# Substitutions in a nanobody against a bacterial DUF2442 domain-containing protein

Target sequence: MHFVKDVKYEHAYQLAITFEDNQTKLIDLNGHLEKGIFKLLKKISYFKTVRLDKDLDTIVWDNGADISPDFLYEIGNDLADKG

Starting nanobody (VHH) sequence: QVQLVESGGALVQPGGSLRLSCAASGFTFGILKMRWYRQAPGKEREWVAAISGWDGSTTYEDSVKGRFTISRDDARNTVYLQMNSLKPEDTAVYYCAALYRPEGYDPMGSGLRLHWGQGTQVTVSS

The two are predicted to dock like this:
């Protein structure tokens, strides 16, 4: 189970995401913002408005974009383990 | 016409057991996760347990680990929460919730939803 507990903007298109198992992963969304409502997120000032939605337990943006928490876990790199 | 209906809440004595049920209907795609939450009076909702709709794996909040068991009956499209060794601090309204995307599977998109049931009251008191 990979519920998101916290999100922090790092730099560029990278987010530090903490999951309910207390792992924090670096998620790089570069290359994932090419379709649909995600195109707006290529504007860094808008990308930085990401927030945790406590009802969904994942990240969202005001334009309605959302990302499945299991996908974030899958693509994330452990900050302490490059494995 | 997505619907989640909880049942099984009751008044029980400390140390007792209850089994809660959550019947799901109207979902046209597999539910990604089923979750149990609870909310005691004057407190924020807290997560209790979850079961994956994909592989059936389970997780539990630390205070219920070893006492509560989440399970699933795919034939009845129903999720259960077996609660043993109940304590007064388990008193709450228990909700089931489903995480799903109505228009099909896409890990990045819009319209991801967490649909809630109406809740069932569990009271643990001597």
């Amino acid at each position: 189970m990979h519920f998101v507990k916290d999100v922090k903007y790092e730099h560029a298109y990278q987010l530090a995401i903490t999951f309910e198992d207390n792992q924090t992963k670096l998620i790089d969304l570069n290359g994932h913002l090419e379709k649909g409502i995600f195109k707006l997120l290529k504007k860094i000032s808008y990308f930085k408005t990401v927030r945790l939605d406590k009802d969904l337990d994942t990240i969202v943006w005001d334009n309605g974009a959302d990302i499945s928490p299991d996908f974030l876990y899958e693509i994330g790199n452990d900050l302490a383990d490059k494995g | 016409q997505v619907q989640l209906v909880e049942s099984g809440g009751a008044l029980v004595q400390p140390g007792g057991s209850l089994r809660l049920s959550c019947a799901a209907s109207g979902f046209t795609f597999g539910i990604l996760k089923m979750r149990w939450y609870r909310q005691a009076p004057g407190k924020e909702r807290e997560w209790v347990a979850a079961i994956s709709g994909w592989d059936g794996s389970t997780t539990y909040e630390d205070s219920v680990k070893g006492r509560f068991t989440i399970s699933r009956d795919d034939a009845r499209n129903t999720v259960y929460l077996q609660m043993n060794s109940l304590k007064p601090e388990d008193t709450a309204v228990y909700y089931c919730a489903a995480l799903y995307r109505p228009e099909g599977y896409d890990p990045m998109g819009s319209g991801l939803r967490l649909h809630w049931g109406q809740g069932t009251q569990v009271t643990v008191s001597s």

The site on this DUF2442 domain-containing protein consists mostly of loop residues: M1, F3, E20, L29, H32, L33, K54, D55, L56, D66, I67 and S68. Helices contribute F38, P69 and F71, and strands add D57 and T58. Numbering runs sequentially along each chain and follows no antibody scheme.

All structures and binding effects here are a computer model's judgments, with nothing measured. Each round alters the parent, meaning the best design so far, and is compared with it.

## Round 1: G111R

The starting nanobody cannot be placed reliably on the target, so its CDR3 residue G111 has no assigned contacts. What does arginine do here?

Prediction: The ranking is about the same, and the starting design remains the parent. R111 only grazes target D66, apparently too lightly for the opposite charges to help.

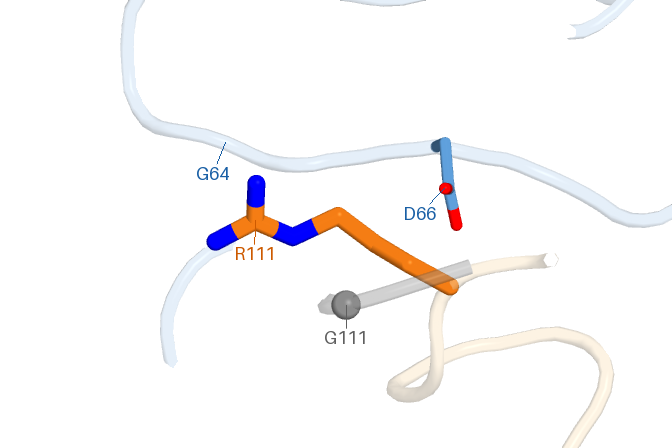
G111R near target G64 and D66, with the old side chain in gray, the new one in orange and target residues in blue. Dashes in these pictures mark polar contacts in a single prediction; the discussion ignores those that don't recur across predictions.

## Round 2: L114V

Binder L114, also in CDR3, likewise has no dependable contacts to go by. How does the shorter valine fare?

Prediction: The calculation favors it, and this variant becomes the parent. The nanobody now takes a defined position, with V114 resting against target D55. A compact, beta-branched side chain may help this end of CDR3 settle onto the target.

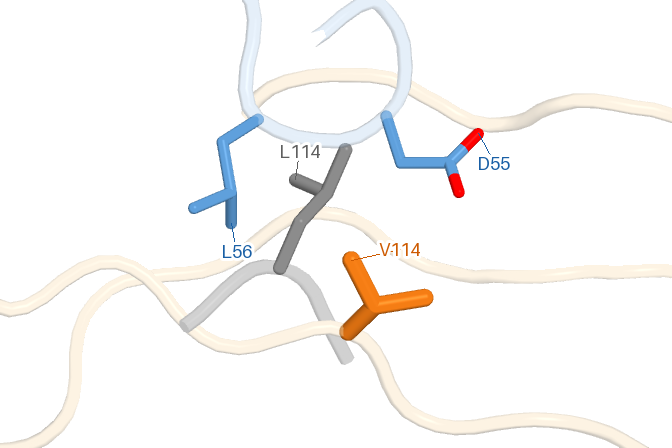
L114V beside target D55 and L56.

## Round 3: L112V

In CDR3, L112 nestles against target F3, L56 and P69. What follows from the same leucine-to-valine substitution here?

Prediction: Computed binding drops sharply, so L112 stays. The variant has no reliable placement. Valine is probably too short to span these hydrophobic residues, which come from separate stretches of the target chain.

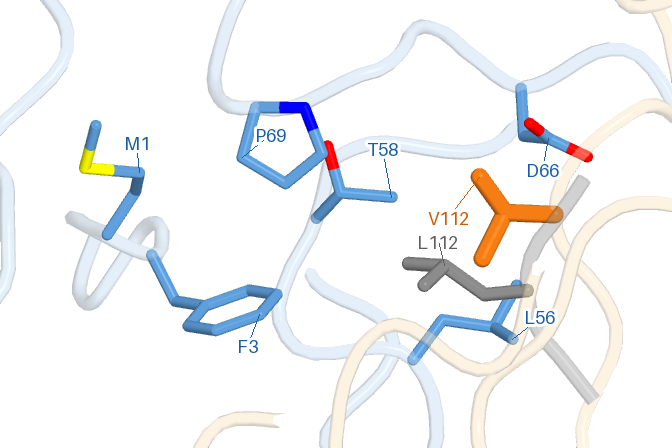
L112V among target residues including F3, L56 and P69.

## Round 4: L32V + R101G

Binder L32 in CDR1 lies against target F3, and binder R101 in CDR3 against target M1. What happens when both are made smaller?

Prediction: The pair ranks far worse and is dropped. No clear binding geometry emerges. Lost coverage of the target's N-terminus could be responsible, as could extra loop flexibility from glycine, but the two effects cannot be separated.

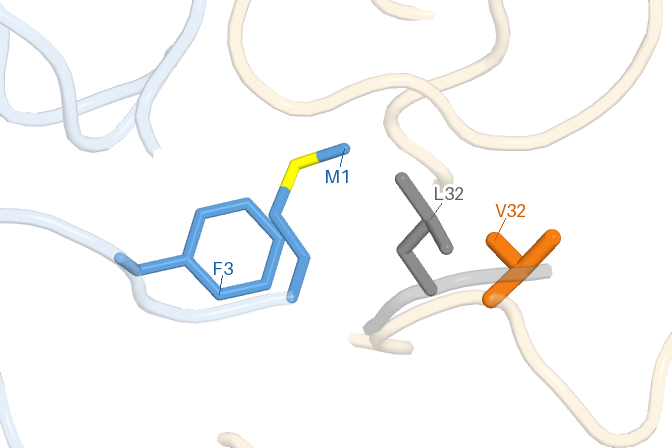
L32V, overlaid on the parent's pose, near target M1 and F3.

## Round 5: L99P + P107Y

Within CDR3, L99 presses on target F3 and L56, while P107 only brushes target S68 and F71. How does adding one proline and replacing another affect the design?

Prediction: A much weaker binder is expected, and the parent is kept. The modelled complex becomes uncertain. Proline restricts the backbone, so either substitution could reshape CDR3, and L99P also removes leucine's hydrophobic reach.

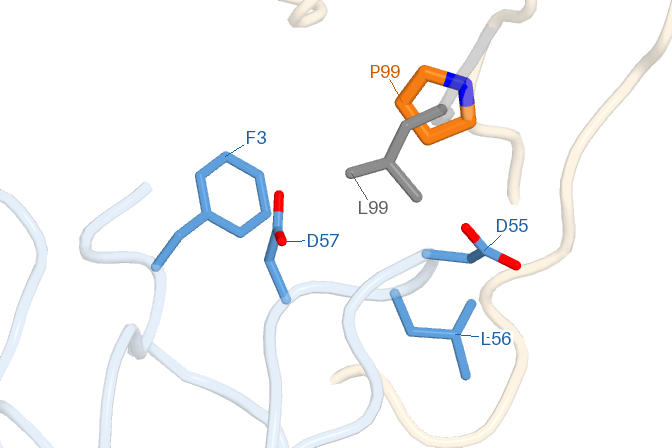
L99P, overlaid on the parent's pose, with target F3, D55, L56 and D57.

## Round 6: L99H + S110K

Binder L99 contacts target F3 and L56. Further along CDR3, S110 hydrogen-bonds to target D66 through both backbone and side chain. What comes of histidine and lysine in their places?

Prediction: This variant underperforms heavily in silico, and neither substitution is retained. Its position on the target is unresolved. Histidine may suit the nonpolar patch poorly, and lysine, although opposite in charge to target D66, may be too long to replace serine. This round alone cannot apportion the loss.

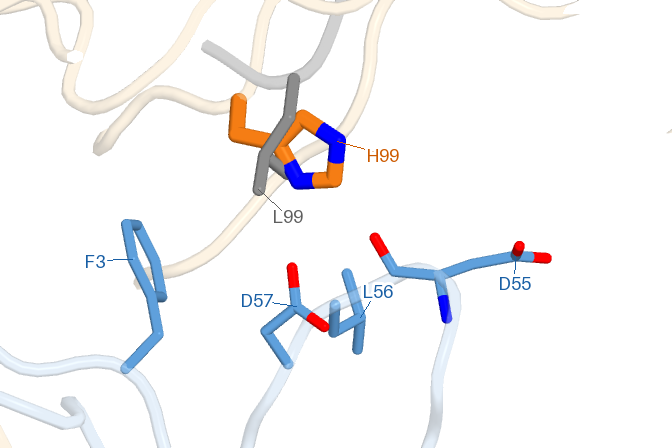
L99H beside target F3, D55, L56 and D57.

## Round 7: M108V

CDR3 residue M108 lies against target H32, F38, I67 and F71, and its backbone hydrogen-bonds to that of target S68. What is the effect of valine?

Prediction: Computed binding hardly moves, and the parent keeps M108. V108 touches only target F38. Elsewhere, binder R101 leaves target M1 and binder L112 leaves target L56. The contacts do not explain why these losses cost so little.

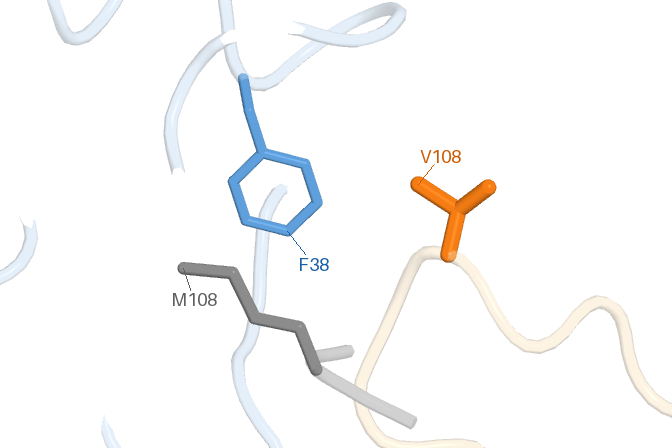
M108V near target F38, with the parent overlaid on the new pose.

## Round 8: L99T + M108L

Binder L99 covers target F3 and L56, while binder M108 occupies the patch around target F38 and F71. Where does a threonine and leucine pairing rank?

Prediction: It ranks worse than the parent and is set aside. No trustworthy contacts can be read. The smaller, more polar threonine is a plausible cause, given that position 108 tolerates valine, but neither substitution is tested alone.

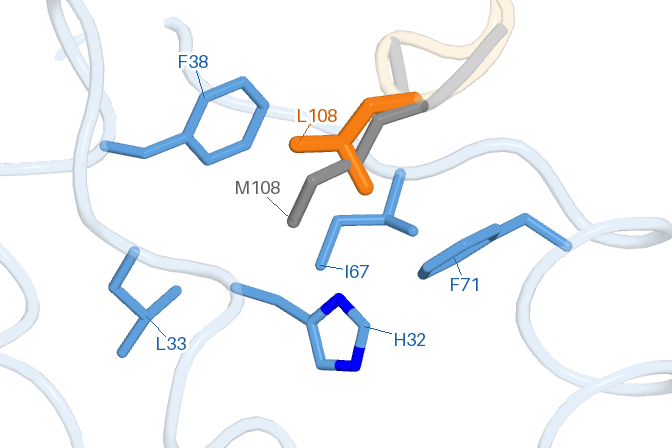
M108L among target H32, L33, F38, I67 and F71.

## Round 9: S110D

Binder S110 is hydrogen-bonded to target D66. How does the calculation respond to aspartate at this CDR3 position?

Prediction: The substitution is disfavored, so serine stays. The nanobody no longer adopts a dependable pose. Aspartate lacks serine's hydroxyl donor and would bring a negative charge up to target D66, probably replacing attraction with repulsion.

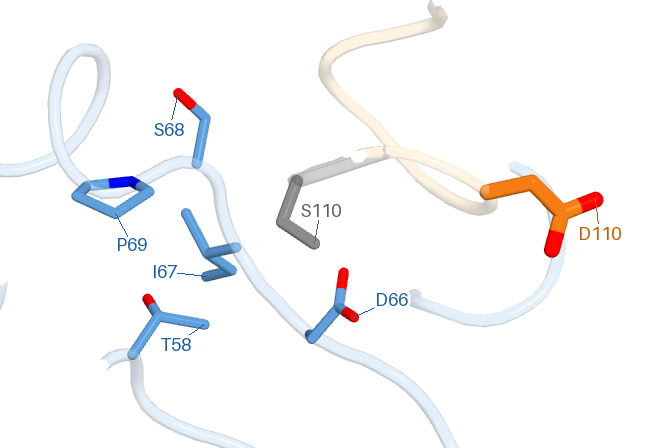
S110D, overlaid on the parent's pose, near target T58, D66, I67, S68 and P69.

## Round 10: S52R + W54D

Neither S52 nor W54 in the binder's CDR2 touches the target consistently. What happens when both become charged?

Prediction: Computed binding goes up, and both substitutions join L114V in the parent. R52 forms a salt bridge with target E20, hydrogen-bonds to the backbone of target M1 and lies against target F3, while binder D54 just skims M1. Framework W116 gains contact with target D55, and binder R101 loses its contact with target M1. Arginine's length and charge offer a likely explanation, although a contribution from W54D cannot be excluded.

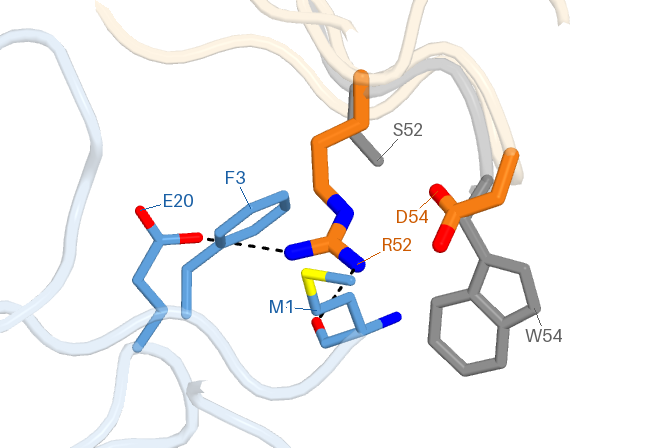
S52R + W54D with target M1, F3 and E20.

## Round 11: M108I

In the new parent, M108 still meets target H32, F38, I67 and F71 and bonds to the backbone of target S68. How does isoleucine compare?

Prediction: The two rank about equally, leaving the parent unchanged. Like valine, I108 keeps only the contact with target F38. A hydrophobic side chain that reaches this ring may be enough here.

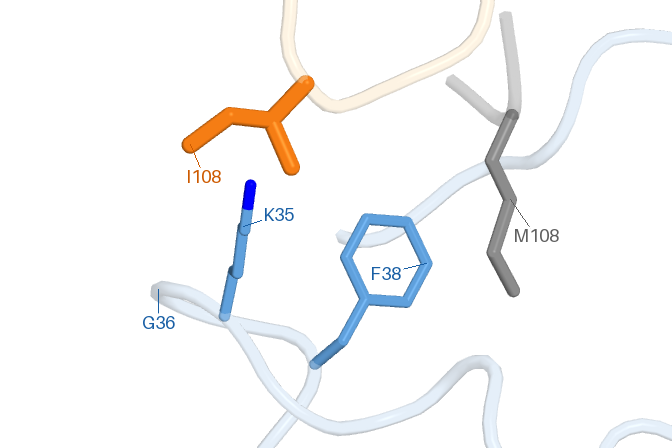
M108I near target K35, G36 and F38, with the parent overlaid on the new pose.

## Round 12: S110T

Binder S110 engages target D66 with its backbone and hydroxyl. Threonine keeps the hydroxyl and adds a methyl group. Does that matter?

Prediction: Computed binding goes down, and the variant is discarded. T110 makes no persistent target contact. Binder M108 loses its backbone bond to target S68, and binder L112 parts from target M1. New hydrogen bonds link binder R35 to the backbone of target K54, binder D54 to the backbone of target M1, and binder Y105 to target S68, yet they evidently do not compensate. The methyl group may crowd a close fit and shift the loop.

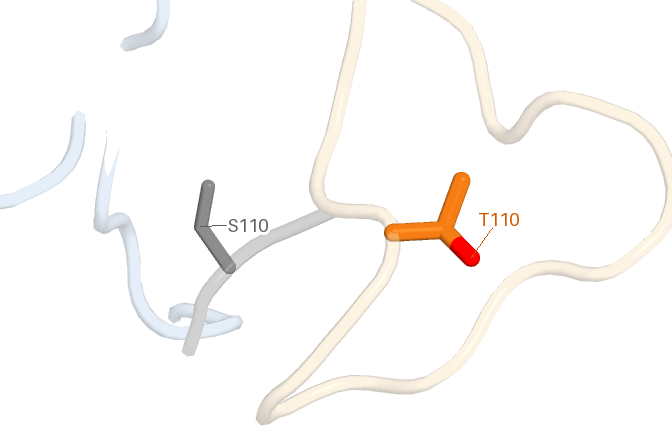
S110T, with the parent overlaid on the new pose and no target residue near enough to draw.

## Round 13: L99D

Binder L99 sits on target F3 and L56. What results from aspartate, which is similarly branched but charged?

Prediction: The calculation strongly disfavors it, and L99 is retained. No convincing pose remains. Burying a carboxylate against nonpolar side chains is probably costly, and nearby target D55 and D57 could add repulsion.

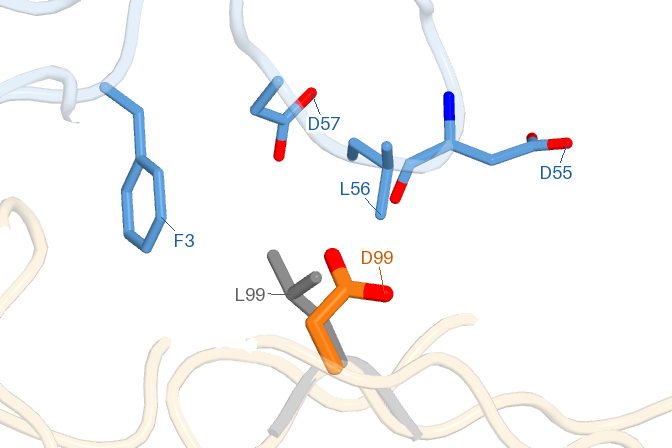
L99D, overlaid on the parent's pose, beside target F3, D55, L56 and D57.

## Round 14: R52H + L99Y

Binder R52 engages target M1, F3 and E20, and binder L99 contacts target F3 and L56. How do ring-bearing side chains perform at these positions?

Prediction: Together they rank far below the parent, which stands. The variant cannot be positioned with confidence. Histidine is shorter than arginine and mostly neutral, so it probably forfeits the salt bridge, while tyrosine may be too bulky at 99. Either or both could account for the fall.

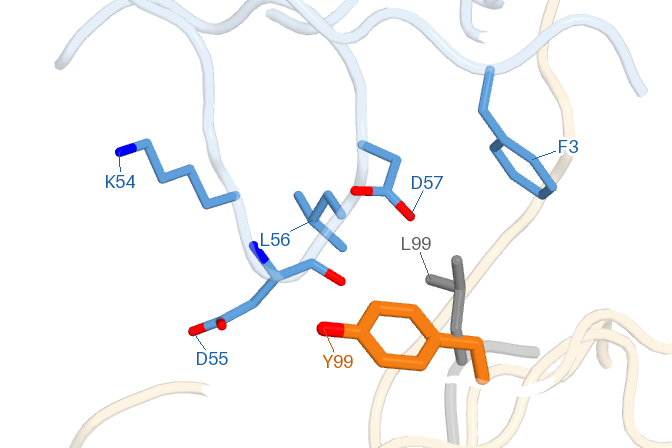
L99Y, overlaid on the parent's pose, near target F3, K54, D55, L56 and D57.

## Round 15: E103P

E103 in CDR3 has no lasting contact with the target. What does proline change?

Prediction: The variant outperforms the parent in silico and takes its place. P103 has no lasting contact either, so contacts do not explain the gain. Proline might stiffen CDR3 in a useful shape, or removing a negative charge might ease the approach to an acidic site.

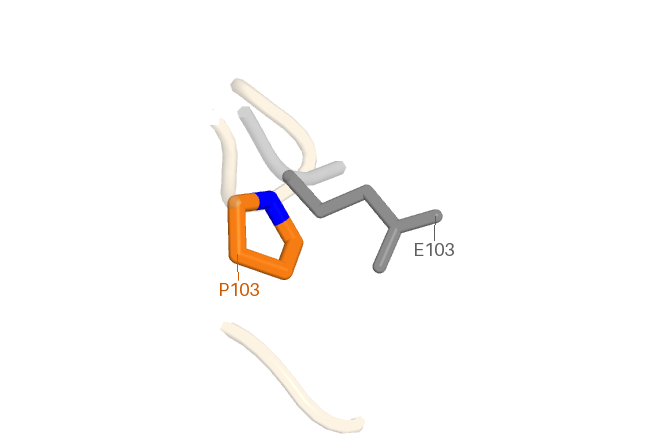
E103P, with no target residue close enough to be shown.

## Round 16: R35Y

R35 in CDR1 hydrogen-bonds to the backbone of target D55 and forms a salt bridge with target D57. How does tyrosine do in this role?

Prediction: It is expected to give a far weaker binder, so R35 stays. Y35 still hydrogen-bonds to the target's D55 backbone and to D57, but the salt bridge is gone. This suggests that the positive charge matters, and that neutral hydrogen bonds cannot replace it.

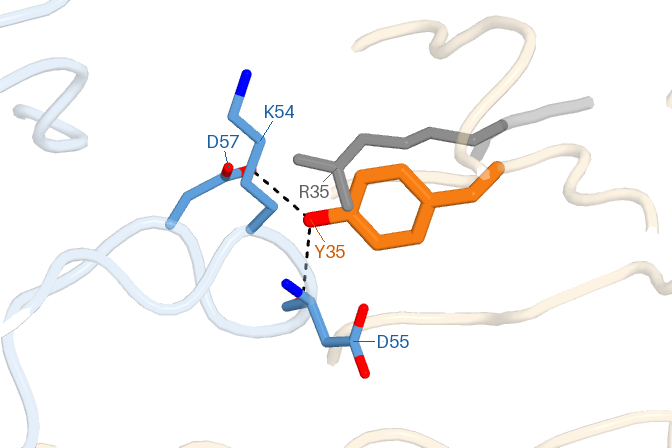
R35Y beside target K54, D55 and D57.

## Round 17: L99H

Binder L99 still rests on target F3 and L56. What does histidine do here without an accompanying S110K?

Prediction: Computed binding falls steeply, and the parent keeps leucine. The pose is again uncertain. L99H is therefore enough to cause a large predicted loss in this parent, probably because a flat, polar ring matches the patch less well than leucine does. The separate effect of S110K remains unknown.

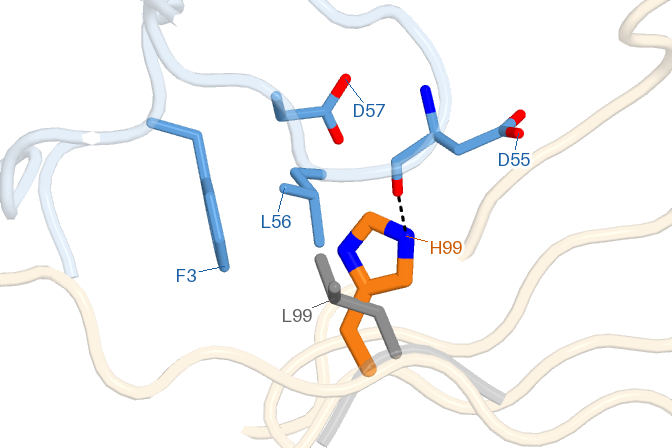
L99H with target F3, D55, L56 and D57.

## The resulting design: S52R + W54D + E103P + L114V

The best design overall is the one from round 15. It ranks far better than the start, and its interface is predicted with moderate confidence.

Final sequence: QVQLVESGGALVQPGGSLRLSCAASGFTFGILKMRWYRQAPGKEREWVAAIRGDDGSTTYEDSVKGRFTISRDDARNTVYLQMNSLKPEDTAVYYCAALYRPPGYDPMGSGLRVHWGQGTQVTVSS

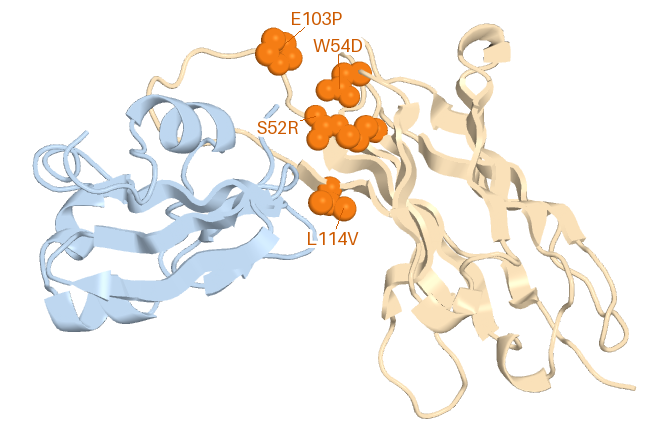
The whole final complex, with the target in pale blue, the binder in pale orange and the side chains of S52R + W54D + E103P + L114V as orange spheres.

## What this target wants from a binder

The predictions favor hydrophobic cover over target M1, F3, L56 and P69, supplied by binder L32, L99 and L112. Leucine is preferred at 99, where every variant carrying a replacement ranks lower, and at 112, where valine seems too short. The case for L32 is less certain because it changes only in a pair.

Around this patch, the predictions favor positive side chains facing the target's acids. Binder K33 pairs with target E20 and D57, R35 with D57, and R52, introduced alongside W54D, with E20. Target D55 meets the binder's compact V114 and its framework residues Y37 and W116, while target D66 is best served by a small hydrogen-bonding serine at binder 110. Proline is favored at binder 103 despite making no steady contact, and binder 108 accepts methionine, valine or isoleucine against target F38.

For computed binding, the changes to avoid are polar or charged residues at binder 99, shortening at 112, loss of the positive charge at 35, and an acidic or branched side chain at 110.